Interviewer: The target is the hydrogenase maturation factor HypA from Thermoplasmata: MHEFSVMSQIIDGLIEESKKWNAVKVEEVFLDLGDFTMLGEEQLKFSYEILSKDTILQGSTLTINHVKGTIECDCGFKGEMSPSEDSPHRIVPILECPKCRGPARIVNGRECTIKNLRLVVPDV

The starting antibody Fv is: VH: EVQLQQSGPELVRPGASMKISCKASGYTFPNYEMNWVKQSHGKNLEWIGLILFNTGFTSYNQKFKGKATLTVDKSSSTAYMELLSLTSEDSAVYYCAREEYDFDTGEDSEYWGQGTTLTVSS VL: QAVVTQESALTTSPGETVTLTCRSSTGADALLSDANWVQEKPDHLFTGLIGGTSNRLPGVPARFSGSLIGDKAALTITGAQTEDEAIYFCALEYIPRMVFGGGTKLTVL

Backbone model:
Amino acid sequence: MHEFSVMSQIIDGLIEESKKWNAVKVEEVFLDLGDFTMLGEEQLKFSYEILSKDTILQGSTLTINHVKGTIECDCGFKGEMSPSEDSPHRIVPILECPKCRGPARIVNGRECTIKNLRLVVPDV
Amino acid sequence: EVQLQQSGPELVRPGASMKISCKASGYTFPNYEMNWVKQSHGKNLEWIGLILFNTGFTSYNQKFKGKATLTVDKSSSTAYMELLSLTSEDSAVYYCAREEYDFDTGEDSEYWGQGTTLTVSS
Amino acid sequence: QAVVTQESALTTSPGETVTLTCRSSTGADALLSDANWVQEKPDHLFTGLIGGTSNRLPGVPARFSGSLIGDKAALTITGAQTEDEAIYFCALEYIPRMVFGGGTKLTVL
Repeated sequence: MHEFSVMSQIIDGLIEESKKWNAVKVEEVFLDLGDFTMLGEEQLKFSYEILSKDTILQGSTLTINHVKGTIECDCGFKGEMSPSEDSPHRIVPILECPKCRGPARIVNGRECTIKNLRLVVPDV
Repeated sequence: EVQLQQSGPELVRPGASMKISCKASGYTFPNYEMNWVKQSHGKNLEWIGLILFNTGFTSYNQKFKGKATLTVDKSSSTAYMELLSLTSEDSAVYYCAREEYDFDTGEDSEYWGQGTTLTVSS
Repeated sequence: QAVVTQESALTTSPGETVTLTCRSSTGADALLSDANWVQEKPDHLFTGLIGGTSNRLPGVPARFSGSLIGDKAALTITGAQTEDEAIYFCALEYIPRMVFGGGTKLTVL
């Protein structure tokens, strides 16, 4: 289950960052998730709930911000591409330019990164 | 290329315990998921459980709780499954299967061991 | 305790398109599940085909595709070949657990 393994790595990084700040609690975690990662939002949320137990992250909220997939082509096309809506898991469409059917390049949409943390730190 | 090498076939008596090893060779990512699978009668597959290499987190099929214990040895890139209190119903072929996700390409990779035949005889 | 159901056997011919299906007894939970497809050939040779419901694994021929059809996961072989004769298992993910289907024996005549 790759969402589970991906979230495990994210959580390791979150715990390390929280220790760096001497946090006593994590309140919120903000994750940017790109359209072209082929990672399911609901699967990531379930993985977070399970893997955050018995850590400083327990009881925190995970907020996932979607990053629109954008492509460009040598023909001059630049535009958005959306994943399919008829699957519980994201399905990445064929990356061909809709104008010329030549190869398209991904500009945005590969993100799976922590944007922000909201922490509680000691007064001292 | 990753290859999974399992320990050889075993013939054991009822009530014994045994440990199957699954050693990865080739390049390995530091964070991966190892699944364990039972194949009975040469056809049916049952998922036993998984272990996450980096944290030691385990998840078990309820049927195999108390029967199977999953562990890893990071230094040798080896995963283990211990089977307890063996009966003839534990006679099967057991597989390890490793799943990896490449953040650079977004691709999944899946590797299967060759299988370990366990025969429990009276 | 989800039960995952597959066709027990299917027969096709070289060049034909065949679709194997995989369904959960807990259909509503399938919207959160991910489907994986694995091929078993006679020497206990397991090859992963599809992960994440539709993601073709590296080295898998383009004739294999995964999709959702209604409440079922589907493996489609477009232009079946004689070497595609095998047993095909689906595995549905119910994080943090997984359930295998009973397998479909595909015969190519």

How does it sit?

Designer: Every structure and binding effect here is computed, not measured. H: and L: mark the heavy and light chains, each numbered sequentially; unprefixed residues are the target's. The antibody surrounds the target's N-terminus. H:Glu33, H:Glu99 and L:Glu93 gather around Met1, while H:Leu52, H:Phe57, L:Ile95 and L:Pro96 cover Phe4.

Interviewer: The first step is L:L31Y, where leucine grazes Pro88. Would it outcompete the starting design?

Designer: Plausibly, yes, so it becomes the working design. Tyrosine also just grazes Pro88, and contacts elsewhere come and go, leaving the gain unexplained.

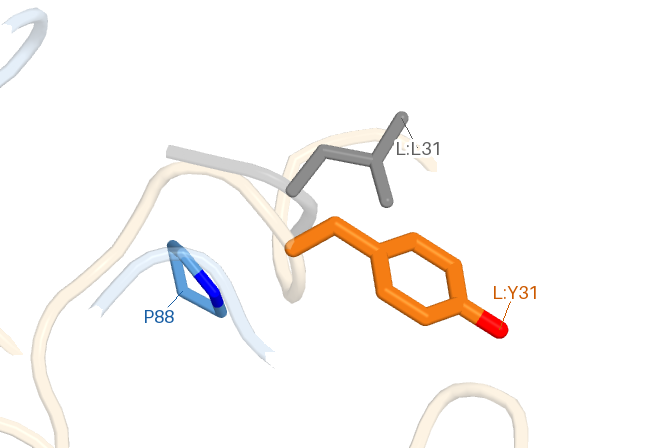
L:L31Y beside Pro88, with the old side chain gray, the new one orange and target residues blue. These views use one predicted model apiece and draw its polar contacts as dashes; the description keeps to bonds found in a majority of the models.

Interviewer: Rate H:Y101L with L:T53V. The tyrosine lies against His2 and Val6 and hydrogen-bonds to Gln9 through its backbone; the threonine brushes His89.

Designer: Very harmful, most likely. No reliable binding pose emerges. Losing the aromatic ring may matter, but either mutation could be responsible.

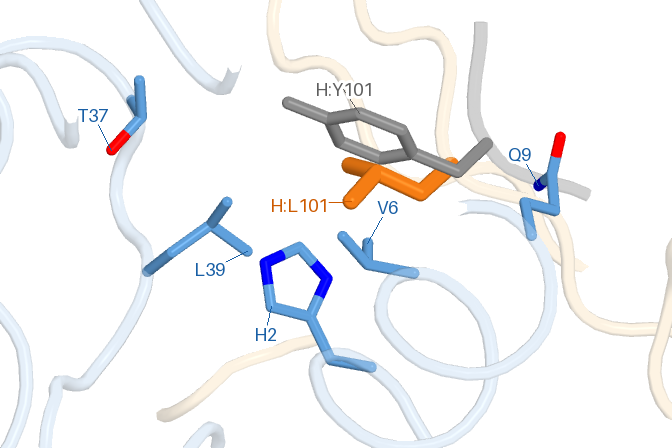
H:Y101L laid onto the earlier pose, with His2, Val6, Gln9, Thr37 and Leu39.

Interviewer: Does L:E93Q damage the interface? The glutamate touches Met1, bonds to His2's backbone and sits near the like-charged Glu3.

Designer: Yes, binding likely suffers. Glutamine bonds to the backbones of Met1 and His2, but H:Glu33 loses its bond to Met1. Perhaps an acid suits the target's positive N-terminal amino group, despite Glu3.

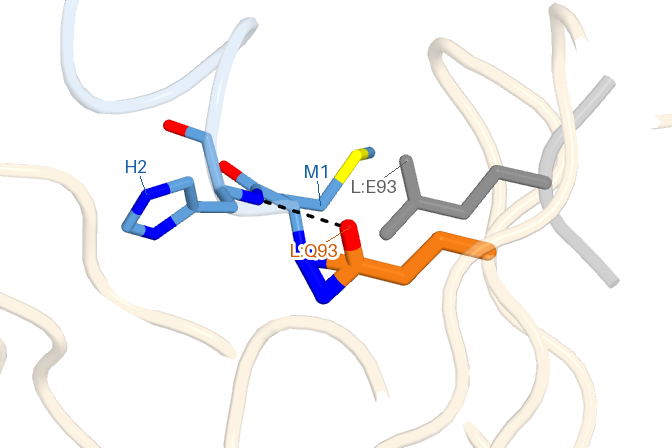
L:E93Q with Met1 and His2.

Interviewer: Would H:T55N with H:Y101W beat the working design? The threonine has no lasting contact; the tyrosine still meets His2, Val6 and Gln9.

Designer: Plausibly it would, and both carry forward. Tryptophan covers His2, Val6 and also Leu39, while asparagine makes no lasting contact. The broader ring may fill this largely hydrophobic patch better, though its contribution isn't isolated.

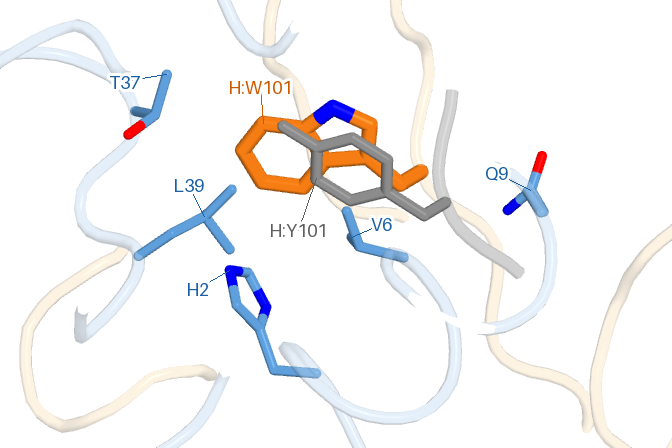
H:Y101W with His2, Val6, Gln9, Thr37 and Leu39.

Interviewer: How do you rate H:T105D with L:Y31H? The threonine's backbone bonds to Arg110; the tyrosine has no stable contact.

Designer: Harmful, most likely. Histidine reaches Phe46, but aspartate only skims Arg110, despite their opposite charges. The lost backbone bond may contribute.

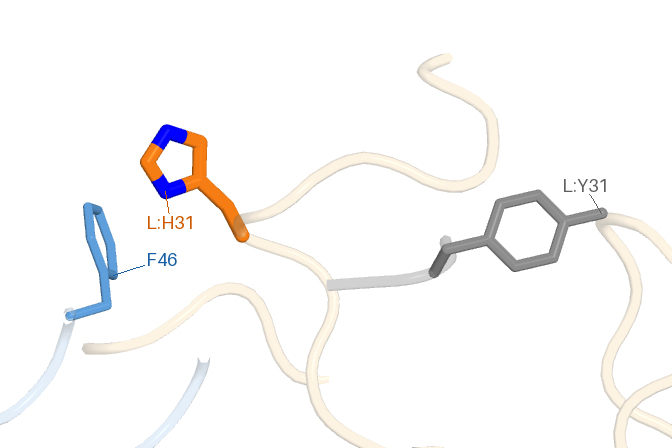
L:Y31H near Phe46, with the old binder laid onto the new pose.

Interviewer: Does L:E93Q hurt in this newer background, where the glutamate rests on Met1 near Glu3?

Designer: Yes, predicted binding falls again. Glutamine still touches Met1, which suggests the charge itself is useful.

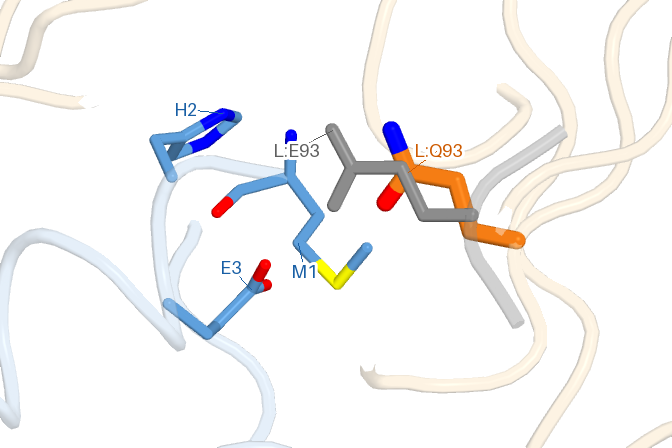
L:E93Q with Met1, His2 and Glu3.

Interviewer: Would H:D108I with L:P96F outcompete the working design? The aspartate hydrogen-bonds to His2; the proline sits against Phe4 and Ile50.

Designer: No, plausibly it would lose badly; the prediction settles on no dependable pose. Isoleucine cannot supply that hydrogen bond, and phenylalanine may crowd proline's space.

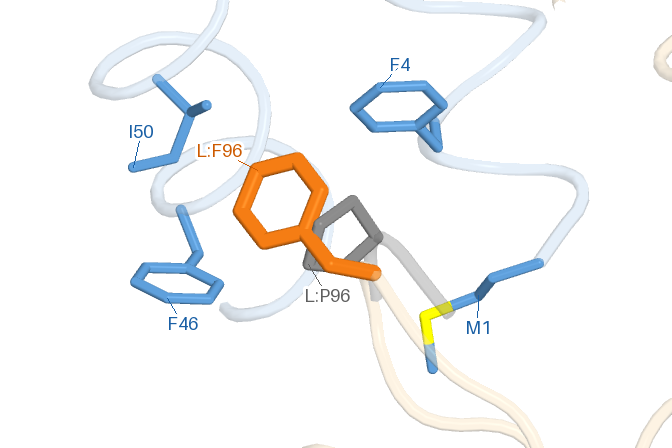
L:P96F with Met1, Phe4, Phe46 and Ile50.

Interviewer: Rate H:L52W with L:N55Y. The leucine contacts Phe4, the asparagine Met38.

Designer: Probably harmful. Tryptophan adds Ser5, but tyrosine finds no steady partner, and H:Trp101 comes off Leu39. The extra bulk may shift the fit.

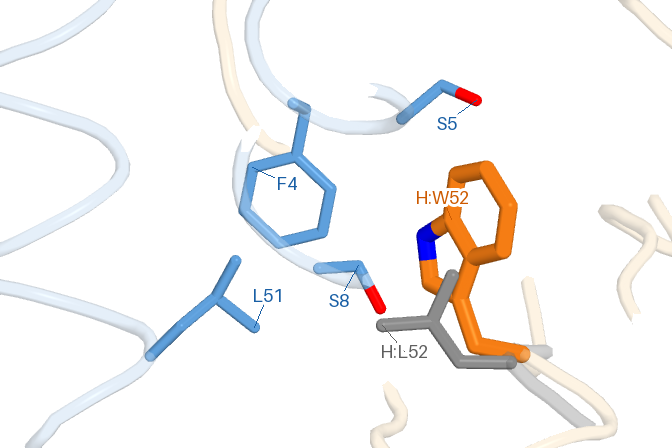
H:L52W with Phe4, Ser5, Ser8 and Leu51.

Interviewer: Do H:L52S and L:P96G damage the interface? Both original residues cover Phe4, and the proline also meets Ile50.

Designer: Yes, binding likely suffers severely. Serine merely brushes Leu51, and glycine Met1. Together they seem to strip hydrophobic cover from Phe4, and glycine may loosen the loop.

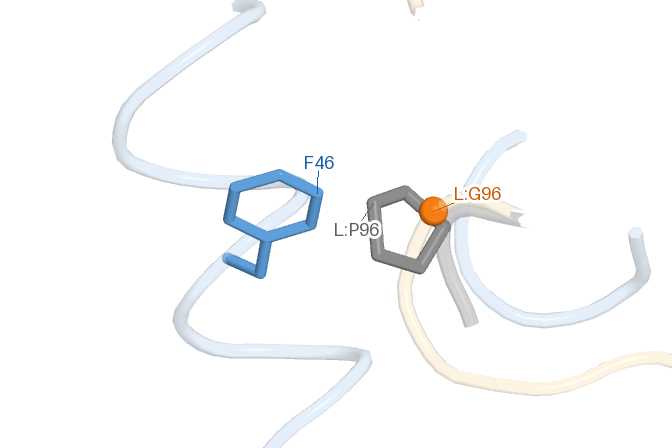
L:P96G with Phe46, the old binder laid onto the new pose.

Interviewer: Would H:E33R with L:A30V win out? The glutamate touches Met1 and bonds to its backbone; the alanine has no regular partner.

Designer: No, it would be expected to lose heavily. Valine reaches Glu42, but arginine leaves Met1 and only grazes Phe4 and Ser5. A positive charge probably suits the N-terminus poorly, though valine could share the blame.

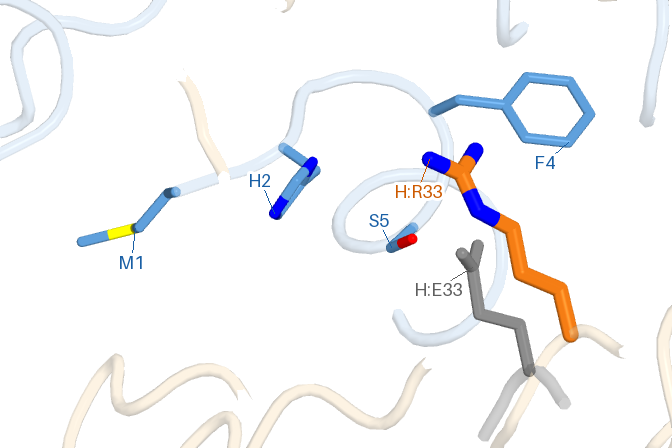
H:E33R with Met1, His2, Phe4 and Ser5.

Interviewer: What is your rating for H:L52F, replacing that leucine against Phe4?

Designer: Neutral, most likely, so leucine stays. Phenylalanine keeps Phe4 and adds Ser5 and Ser8, while H:Phe103 loses Val6. The gains and losses may cancel.

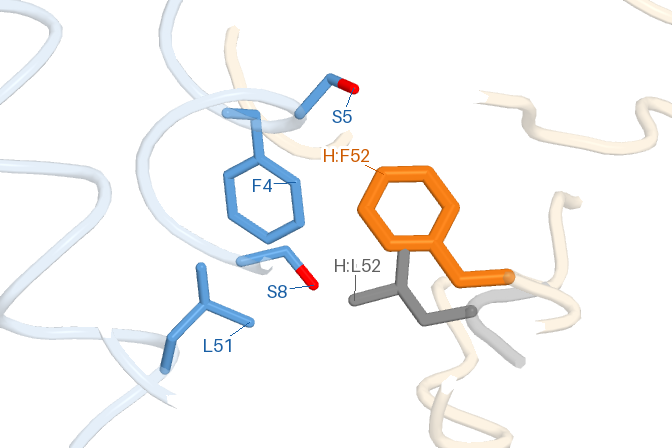
H:L52F with Phe4, Ser5, Ser8 and Leu51.

Interviewer: Would H:F57L with L:P96L hurt the interface? Both residues contact Phe4 and Ile50, and the phenylalanine also Leu51.

Designer: Yes, predicted binding drops sharply. L:Leu96 keeps proline's partners, but H:Leu57 hardly reaches Ile50. That points toward the lost ring, without clearing the proline mutation.

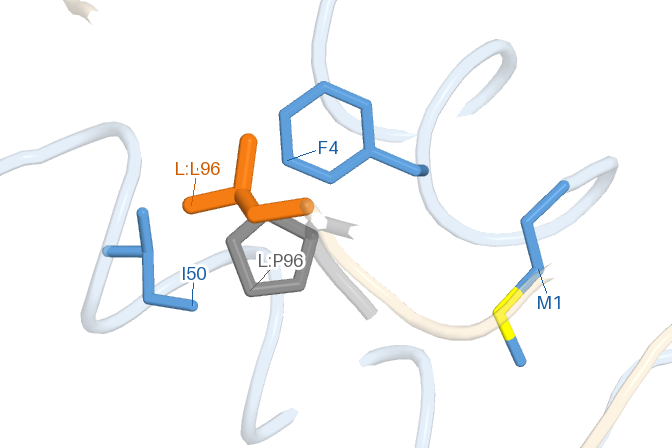
L:P96L with Met1, Phe4 and Ile50.

Interviewer: Would H:E110N with L:A30G outcompete the working design? Neither residue holds a target contact.

Designer: Yes, plausibly, and both are kept. Asparagine stays clear and glycine just brushes Phe46, but L:Tyr31 now lies against Glu42 and Gln43, and L:Ser33 against Met1. Glycine may let that light-chain loop settle closer, although the asparagine could also contribute.

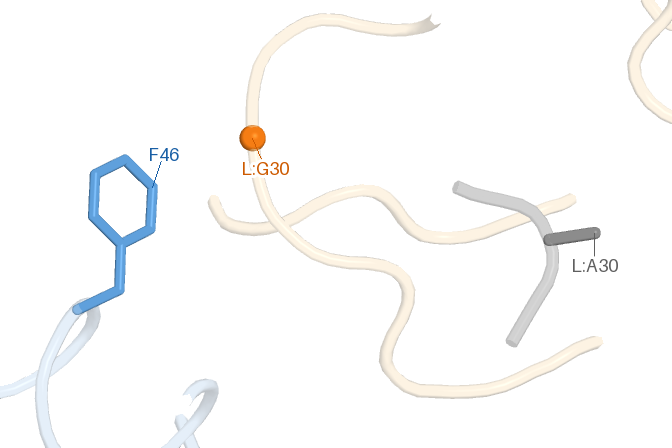
L:A30G near Phe46, with the old binder laid onto the new pose.

Interviewer: Rate H:L52F with L:R97T. The leucine is on Phe4; the arginine skims Met1.

Designer: Harmful, most likely. Phenylalanine again adds Ser5 and Ser8, and threonine skims Met1, but L:Leu32 and L:Asp34 lose hydrogen bonds. Since H:L52F looked neutral earlier, I suspect the arginine supports the neighboring loop, though the background has changed.

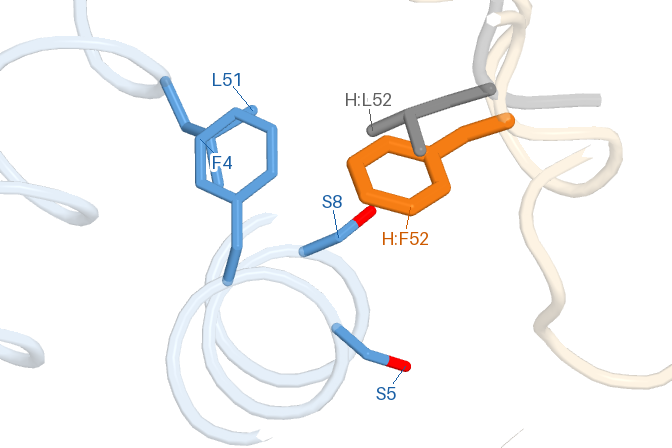
H:L52F with Phe4, Ser5, Ser8 and Leu51.

Interviewer: Do H:D108Y and L:G30L damage the interface? The aspartate bonds to His2; the glycine brushes Phe46.

Designer: Yes, binding likely suffers greatly. Tyrosine touches His2 without the bond, leucine finds no partner, and L:Tyr31 leaves Glu42 and Gln43. Both the missing bond and a displaced loop could matter.

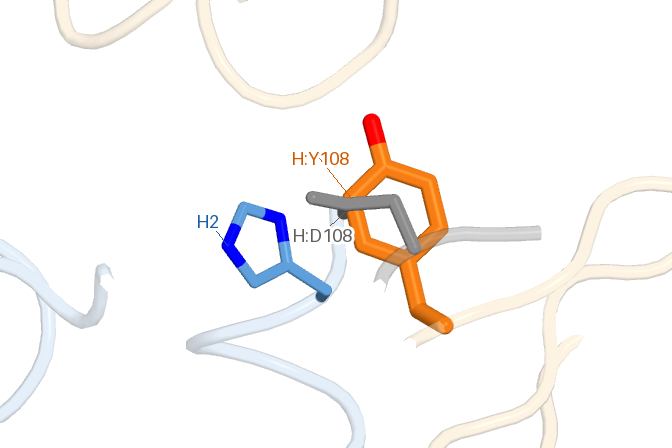
H:D108Y with His2, the old binder laid onto the new pose.

Interviewer: Would L:E93I beat the working design? The glutamate now touches Met1 and bonds to its backbone.

Designer: No, plausibly it would lose. Isoleucine keeps the contact but cannot make the bond, and L:Ser33 and L:Asp34 lose bonds nearby. As with glutamine, the missing acid seems to matter.

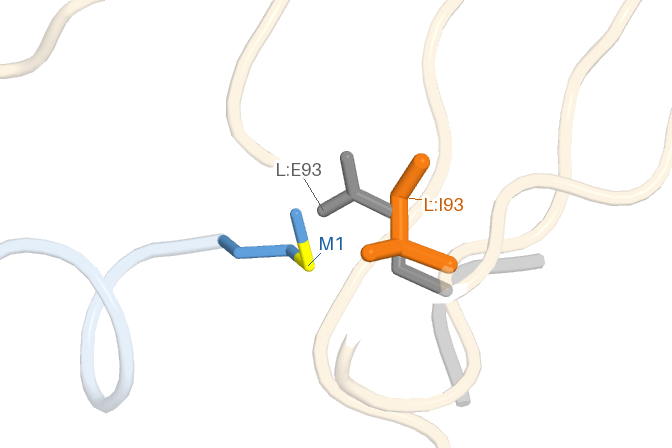
L:E93I with Met1.

Interviewer: Rate L:D34H. The aspartate touches His2, bonds to its backbone and forms a salt bridge with Arg90, close to Glu3.

Designer: Very harmful, most likely. Histidine bonds to Glu3 but gives up His2 and Arg90, and L:Tyr31 loses Glu42. The salt bridge and backbone bond apparently outweigh any repulsion from Glu3.

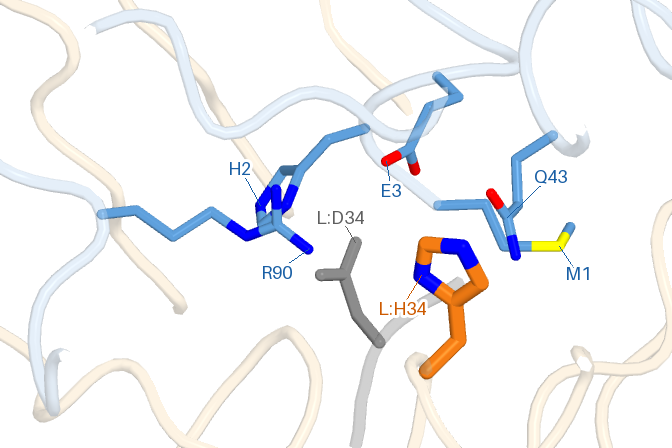
L:D34H with Met1, His2, Glu3, Gln43 and Arg90.

Interviewer: Which design comes out best?

Designer: The one carrying L:L31Y, H:T55N, H:Y101W, H:E110N and L:A30G. It has a confidently modelled interface and is predicted to bind far better than the start: VH: EVQLQQSGPELVRPGASMKISCKASGYTFPNYEMNWVKQSHGKNLEWIGLILFNNGFTSYNQKFKGKATLTVDKSSSTAYMELLSLTSEDSAVYYCAREEWDFDTGEDSNYWGQGTTLTVSS VL: QAVVTQESALTTSPGETVTLTCRSSTGADGYLSDANWVQEKPDHLFTGLIGGTSNRLPGVPARFSGSLIGDKAALTITGAQTEDEAIYFCALEYIPRMVFGGGTKLTVL

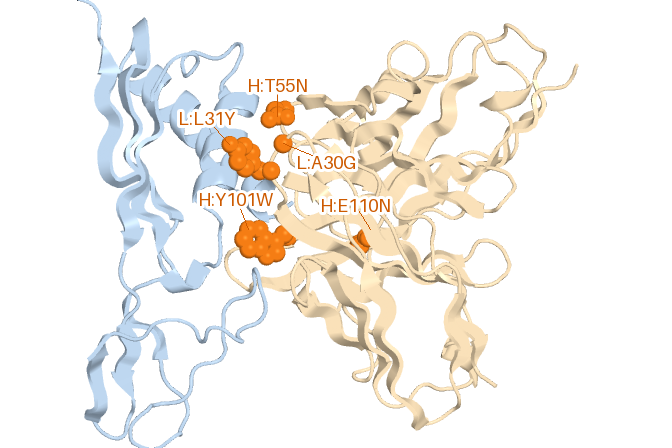
The final complex, with the target pale blue, the binder pale orange and side chains that differ from the start as orange spheres.

Interviewer: What does this target want from a binder?

Designer: The predictions favor acids around its N-terminus: L:Glu93 and H:Glu33 at Met1, H:Asp108 at His2, and L:Asp34 between His2 and Arg90. They favor hydrophobic cover over Phe4 and Ile50 from H:Phe57 and L:Pro96, with leucine or phenylalanine at H:52 against Phe4. A large aromatic at H:101 suits His2 and Leu39, and glycine at L:30 accompanies L:Tyr31 lying along Glu42, Gln43 and Phe46. Support is firmest for L:Glu93, L:Asp34 and L:Tyr31, each isolated by a single mutation; most of the rest comes from pairs. The predictions argue against removing those acids just because Glu3 is near, thinning the cover on Phe4, or assuming that a bulkier side chain with more contacts will bind better.